Q: What surface of the target does this binder cover?

A: A mostly helical face of a Deinococcus XkdW family protein, rich in acidic side chains, with arginines and hydrophobic residues among them. The binder is an antibody Fv. All structures and binding effects here are computed, not measured.

Q: Here are the sequences, numbered sequentially along each chain rather than by an antibody scheme.

Target: MIALVLRHLYPDADPLRDYVVADDGSGPRLITWNLAAPQPTPAELDAALPAAQARVETQQEMVQVQGMLDERYRMYTRALATGNGGAASEIQAEITDILAYLKELRDASRSA

Starting Fv: VH: EVQLVESGGGLVKPGGSLKLSCAASGFDISDYSMSWVRQTPEKRLEWVAMIKQVEGKKYYPDSVKGRFTISRDNAKNTLYLQMSSLRSEDTAMYYCARERILGAFYYWGQGTLVTVSA VL: DIQMTQSPASQSASLGESVTITCLASQTIGHFLAWYQQKPGKSPQLLIYAASRFADGVPSRFSGSGSGTKFSFKISSLQAEDFVSYYCQQSGRNSNTFGGGTKLEIK

Backbone model:
Amino acid sequence: MIALVLRHLYPDADPLRDYVVADDGSGPRLITWNLAAPQPTPAELDAALPAAQARVETQQEMVQVQGMLDERYRMYTRALATGNGGAASEIQAEITDILAYLKELRDASRSA
Amino acid sequence: EVQLVESGGGLVKPGGSLKLSCAASGFDISDYSMSWVRQTPEKRLEWVAMIKQVEGKKYYPDSVKGRFTISRDNAKNTLYLQMSSLRSEDTAMYYCARERILGAFYYWGQGTLVTVSA
Amino acid sequence: DIQMTQSPASQSASLGESVTITCLASQTIGHFLAWYQQKPGKSPQLLIYAASRFADGVPSRFSGSGSGTKFSFKISSLQAEDFVSYYCQQSGRNSNTFGGGTKLEIK
């Protein structure tokens, strides 16, 4: 949870060089902080957790939707190659819907 | 156009077996995830089996796992549900459904009734 | 398995009113939620997918919203044909779970 929040708050930081999160069996803790910005407090990390989780969920969803789009492009190419115009038209409508939804997810990710 | 026609329902005794069929037309059945969804007498909708597009991996809820098997015959463009060890709570209208996009069932058949009664 | 809690189970309303139906998921499902209408004696028909996107030919008086675990479905300006049953469905992973349904009755 701490690493996920830190990736959200400091997306340009290198987690191997700029900070270290370690777990000695008592749960993960922030043990090293090499950024110029002030080290976030536990309260600040807790407050950022909902937004960090939402960002990860949106990114996972974008990966799934991109996979669906890639599959539809292959199906479309096959339908065209076999002369199946009816199938090609339905697949094209699906691609249009997927592209619109993927754009919505990308726009939501940038605004966050 | 896309059509799904279920068949094979009927009356069967507890412990019995039944195989349902769903004839698909207007699309290639292997290109889409296909599911069986049942509606109980209480009008509750329950998903009972899914077969994924292309590689055909199969998924079931715990309530039917080990008793129901989804399969397809790509040459006949037909989806199947093999049901065994049937119980009275399996009594339902069984629908065949196809995904279109983002996991939603855009196309449904008219259903076939299965009654499990002593 | 993901549990979907749909409320209310039934709702009375008059023509021209608005109603809202709610579904709660037991764990996050992103936007992978659909809404269906079912008329008596018919199979379900898709109205909304991806929480808020319209299926083909669905009137604009229907709408959906939400993400994560909490989702809403609204019918504005109820018409006589709208007094039927409605179901939500999650589809985020390798399972599909339906809500318990809502029967909408004319007052």

Each trial is compared with the template, the best design so far. Is the light-chain G30Y variant going to bind the target worse?

A: No, better, by prediction. Glycine at this CDR-L1 position only grazes target E61, whereas tyrosine lies against target E57, Q60, E61 and Q64. The ring probably helps by covering the carbon stretches of those polar side chains. Although two CDR-H3 salt bridges disappear, this becomes the template.

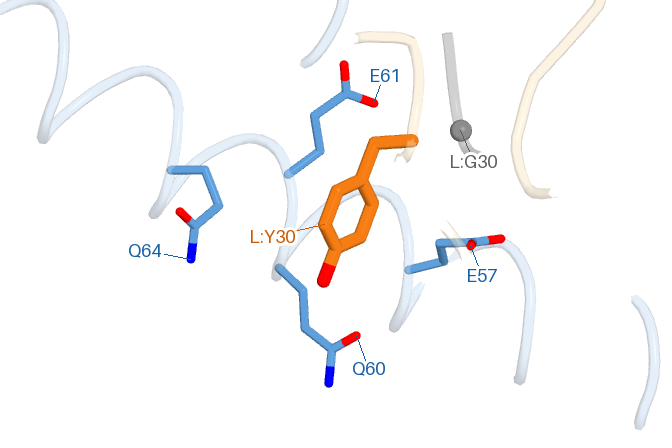
Light-chain G30Y beside target E57, Q60, E61 and Q64, with the old side chain gray, the new one orange and target residues blue. The close-ups each come from a single predicted structure, whose polar contacts are dashed; the discussion ignores those that don't recur across predictions.

Q: Is binding enhanced by light-chain Y30W with F32L?

A: No, it is predicted to be essentially unaltered. Tryptophan covers the same four residues and adds hydrogen bonds to target Q60 and the E57 backbone. Leucine, also in CDR-L1, keeps target V65 but gives up Q64 and M68. Gains and losses may cancel, and the template stays.

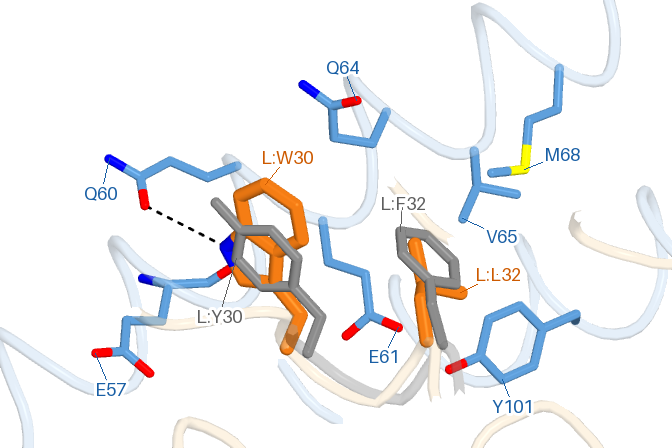
Light-chain Y30W and F32L with target E57, Q60, E61, Q64, V65, M68 and Y101.

Q: What would you expect heavy-chain Q53F, R100G and I101R to do to binding?

A: Probably strengthen it. In CDR-H2, glutamine rests on target M75, while phenylalanine spans E71, R74 and M75, a plausible seat for a ring. In CDR-H3, R100G gives up a salt bridge to target E90, and R101 just brushes target E94, where isoleucine had no lasting contact. Light-chain Y49 and R53 also engage target D97. No substitution can be credited alone, and all three enter the template.

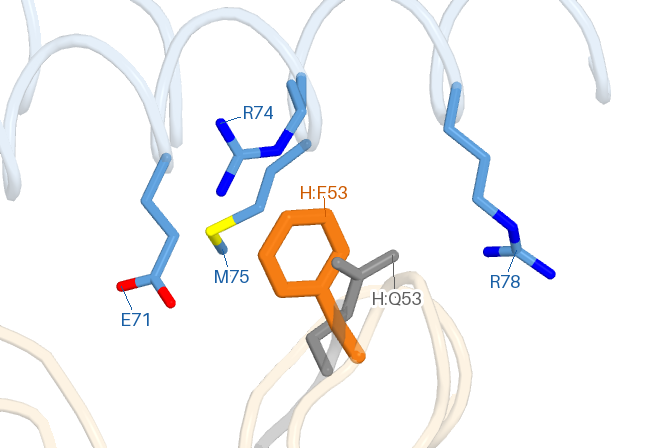
Heavy-chain Q53F with target E71, R74, M75 and R78.

Q: Is binding diminished in the heavy-chain E99M variant?

A: Yes, diminished, according to the prediction. This CDR-H3 glutamate forms a salt bridge with target R72, and methionine finds no stable partner. Losing the charge pair is the likely cost, so E99 stays.

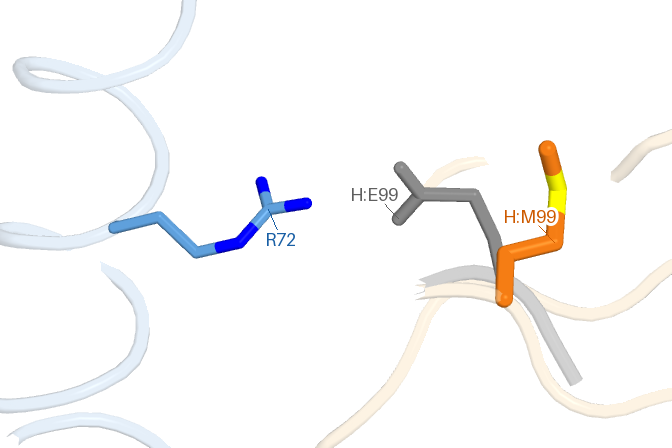
Heavy-chain E99M near target R72.

Q: Is light-chain Y49H going to bind worse?

A: Yes, it is expected to. This framework tyrosine hydrogen-bonds to target D97, which the shorter histidine apparently cannot reach. The salt bridge from light-chain R53 to D97 goes too. The template keeps tyrosine.

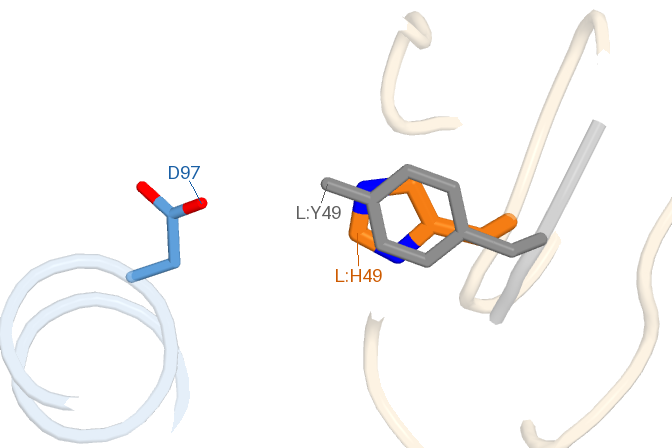
Light-chain Y49H near target D97.

Q: Is binding enhanced by heavy-chain S33N with V54D?

A: Yes, the model has it enhanced. In CDR-H1, asparagine hydrogen-bonds to target E71, where serine had no steady contact. In CDR-H2, aspartate turns valine's glancing contact with target R74 into a salt bridge. Either or both may outweigh the loss of two polar links to target R78. Both join the template.

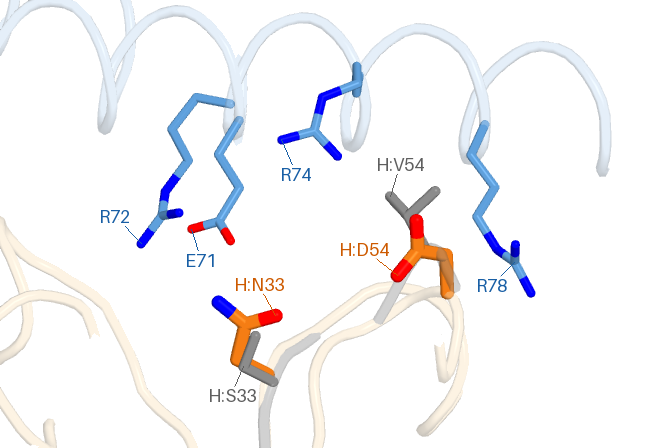
Heavy-chain S33N and V54D with target E71, R72, R74 and R78.

Q: What should heavy-chain G103Q do to binding, if anything?

A: Probably nothing. Glutamine gives this CDR-H3 position a contact with target M68 that glycine lacks, but heavy-chain L102 and light-chain R93 lose theirs. That looks like an even trade, and the template stands.

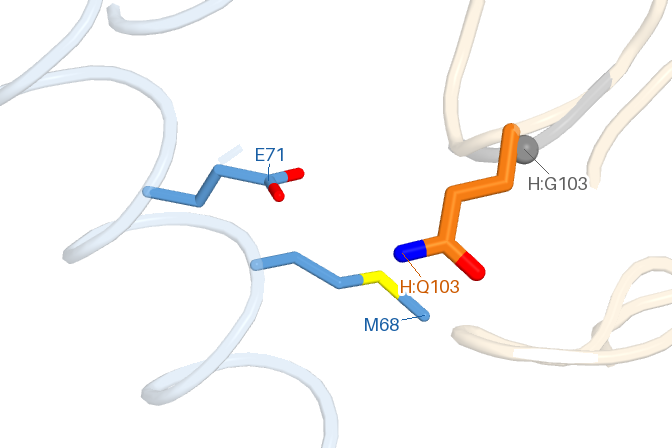
Heavy-chain G103Q with target M68 and E71.

Q: Is binding diminished by heavy-chain G100N?

A: No, it is predicted to be undiminished, though no stronger. Glycine skims target R72 and E94, while asparagine hydrogen-bonds to E94. The new bond may only repay the cost of shedding water. Glycine stays.

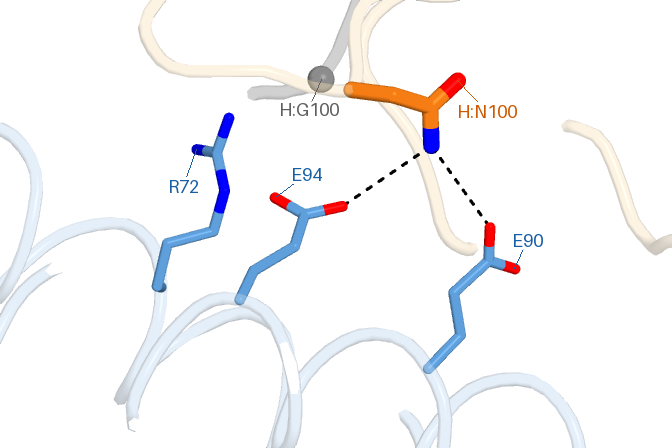
Heavy-chain G100N with target R72, E90 and E94.

Q: Will heavy-chain Y32E with F53E bind worse?

A: Yes, worse, as modelled. Y32 in CDR-H1 rests on target A87 and E90 and hydrogen-bonds to E90; glutamate merely grazes target M75 and I91. At heavy-chain 53, glutamate gains a salt bridge to target R74 and keeps M75, but loses the ring's packing on E71 and R78. The new charges seem a poor exchange for two rings, though their separate costs are unknown. Neither is kept.

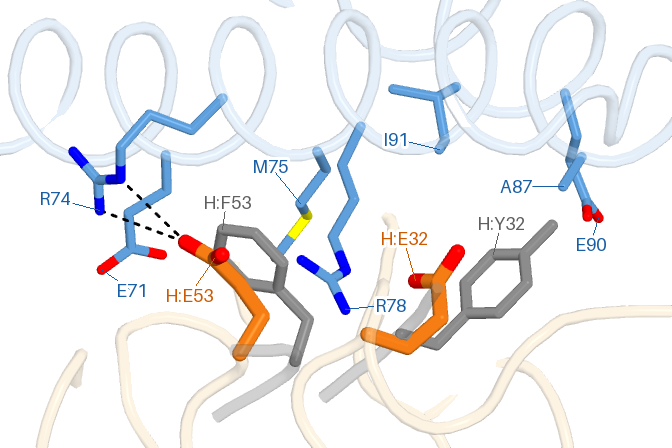
Heavy-chain F53E and Y32E with target E71, R74, M75, R78, A87, E90 and I91.

Q: Is binding enhanced by heavy-chain D54Q with light-chain Y30S?

A: No, the prediction is that it is diminished. Glutamine trades the salt bridge with target R74 for packing on R78. Serine touches only target E61, losing E57 and Q60. Either loss could be responsible, and the template is unchanged.

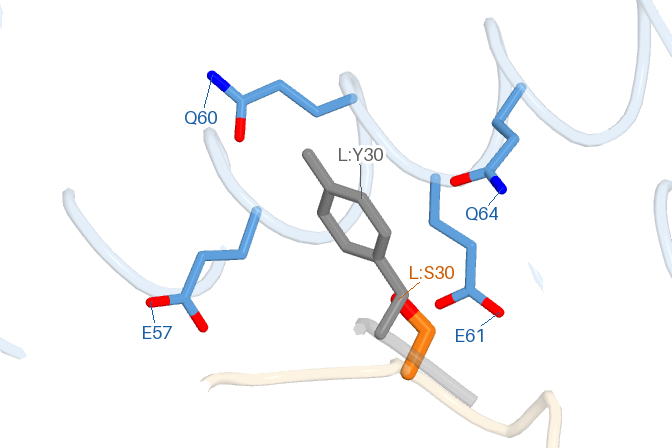
Light-chain Y30S with target E57, Q60, E61 and Q64.

Q: What would you expect from heavy-chain N33D and F53H with light-chain Y30G?

A: Probably much weaker binding. Aspartate replaces the hydrogen bond to target E71 with a nearby like charge. Histidine hydrogen-bonds to target E71 and R78 but packs only on E71 and M75. Glycine undoes the earlier gain, barely reaching target E61. Repulsion and lost packing plausibly add up, and none is carried forward.

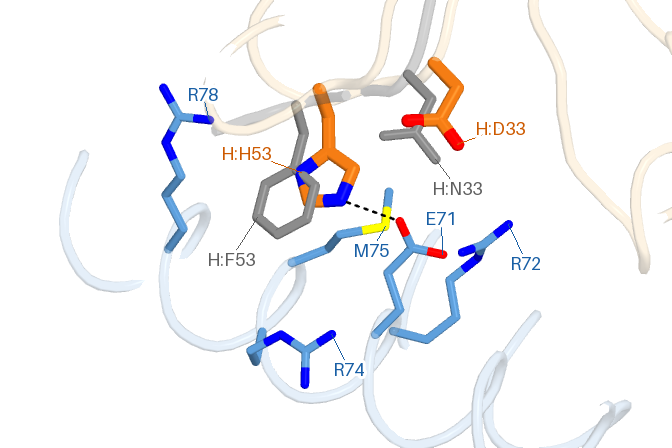
Heavy-chain F53H and N33D with target E71, R72, R74, M75 and R78.

Q: Is binding diminished by heavy-chain N33R with light-chain Y30H?

A: Yes, greatly, in the prediction. Yet arginine forms a salt bridge with target E71 in place of the hydrogen bond, and histidine covers target E57, Q60 and E61 as tyrosine does. These contacts do not explain the drop. Arginine may be too bulky here, but the two substitutions are not separated. The template stays.

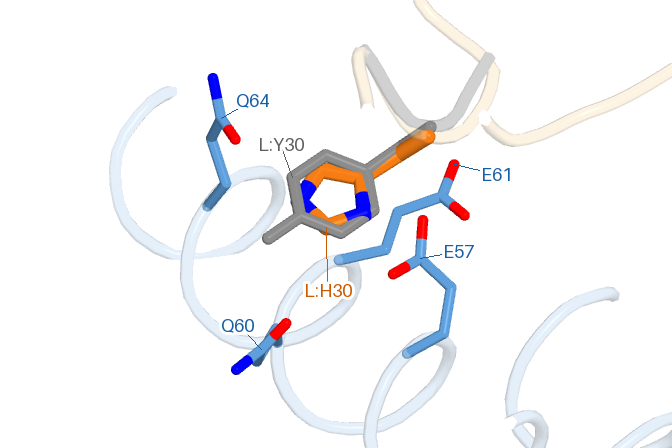
Light-chain Y30H with target E57, Q60, E61 and Q64.

Q: Is heavy-chain D54E with light-chain R53Y going to bind worse?

A: No, about equally, by prediction. Glutamate keeps the salt bridge to target R74 but approaches the like-charged E71. In CDR-L2, tyrosine exchanges salt bridges with target D97 and E104 for packing on Y101 and a hydrogen bond to E104, while light-chain Y49 lets go of D97. The effects may offset, and neither substitution is adopted.

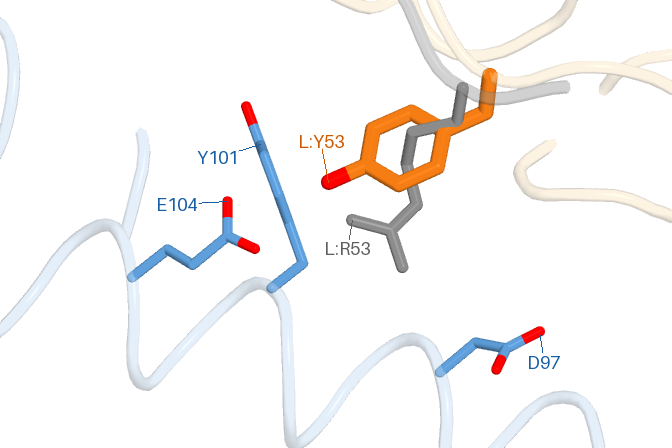
Light-chain R53Y with target D97, Y101 and E104.

Q: Is binding enhanced by light-chain Y30F?

A: No, it is computed to be essentially unaltered. Phenylalanine covers target E57, Q60 and E61 and also reaches Q64, suggesting that the ring matters more than the hydroxyl. The template retains tyrosine.

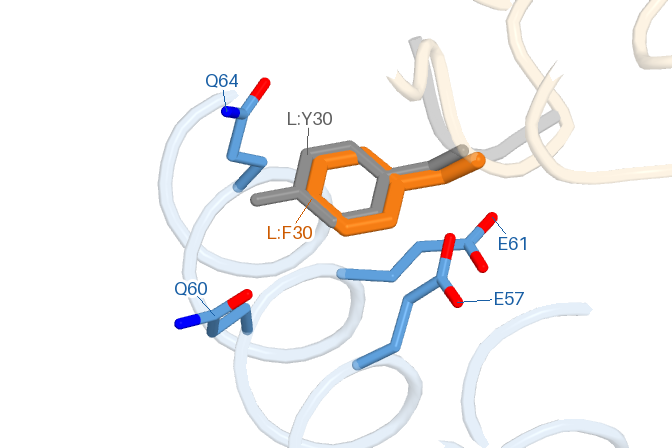
Light-chain Y30F with target E57, Q60, E61 and Q64.

Q: What would you expect light-chain F32L, G92S and N94L to do?

A: Probably strengthen binding. Leucine at 32 keeps target Q64 and M68 and releases V65. In CDR-L3, S92 hydrogen-bonds to target Q64, including a backbone bond, where glycine had no steady contact. Position 94 has no lasting target contact before or after. The serine is a plausible contributor, but is never tried alone. All three enter the template.

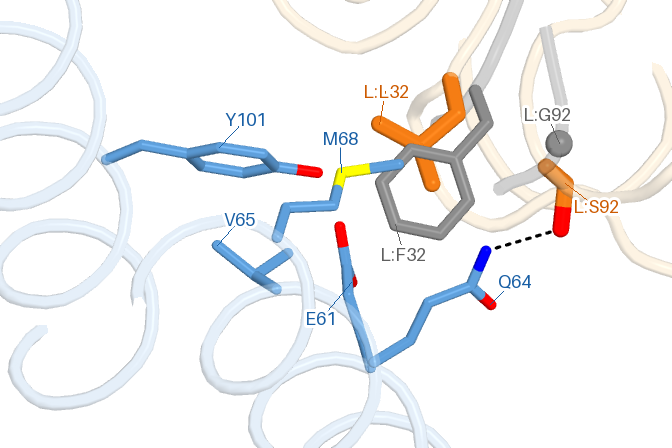
Light-chain F32L and G92S with target E61, Q64, V65, M68 and Y101.

Q: Which design is best overall?

A: That last template, with heavy-chain S33N, Q53F, V54D, R100G and I101R, and light-chain G30Y, F32L, G92S and N94L. It is predicted to bind far better than the start, with moderate confidence in the modelled interface.

Final Fv: VH: EVQLVESGGGLVKPGGSLKLSCAASGFDISDYNMSWVRQTPEKRLEWVAMIKFDEGKKYYPDSVKGRFTISRDNAKNTLYLQMSSLRSEDTAMYYCAREGRLGAFYYWGQGTLVTVSA VL: DIQMTQSPASQSASLGESVTITCLASQTIYHLLAWYQQKPGKSPQLLIYAASRFADGVPSRFSGSGSGTKFSFKISSLQAEDFVSYYCQQSSRLSNTFGGGTKLEIK

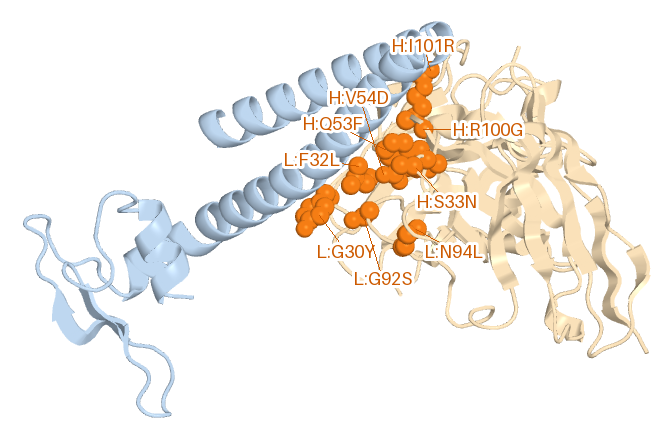
The final complex, with the target pale blue, the binder pale orange and side chains that differ from the start as orange spheres.

Q: What does this target want from a binder?

A: The predictions favor a large aromatic at light-chain 30, over target E57, Q60, E61 and Q64, with tyrosine and phenylalanine about equal. They also favor heavy-chain E99 paired with target R72, and light-chain Y49 bonded to target D97. Single substitutions support all three.

Combined substitutions give less direct support for rings at heavy-chain 32, by target A87 and E90, and at heavy-chain 53, over target M75 and its neighbors. The same goes for small neutral hydrogen-bonding residues at heavy-chain 33 and light-chain 92, facing target E71 and Q64 respectively. An acid at heavy-chain 54 also appears suitable, although its bridge to target R74 is absent from the final model.

The predictions disfavor designs that shrink those rings or swap them for acids, remove the charge at heavy-chain 99, or put aspartate or arginine at heavy-chain 33. Extra contacts from heavy-chain 100 or 103 bring no predicted gain.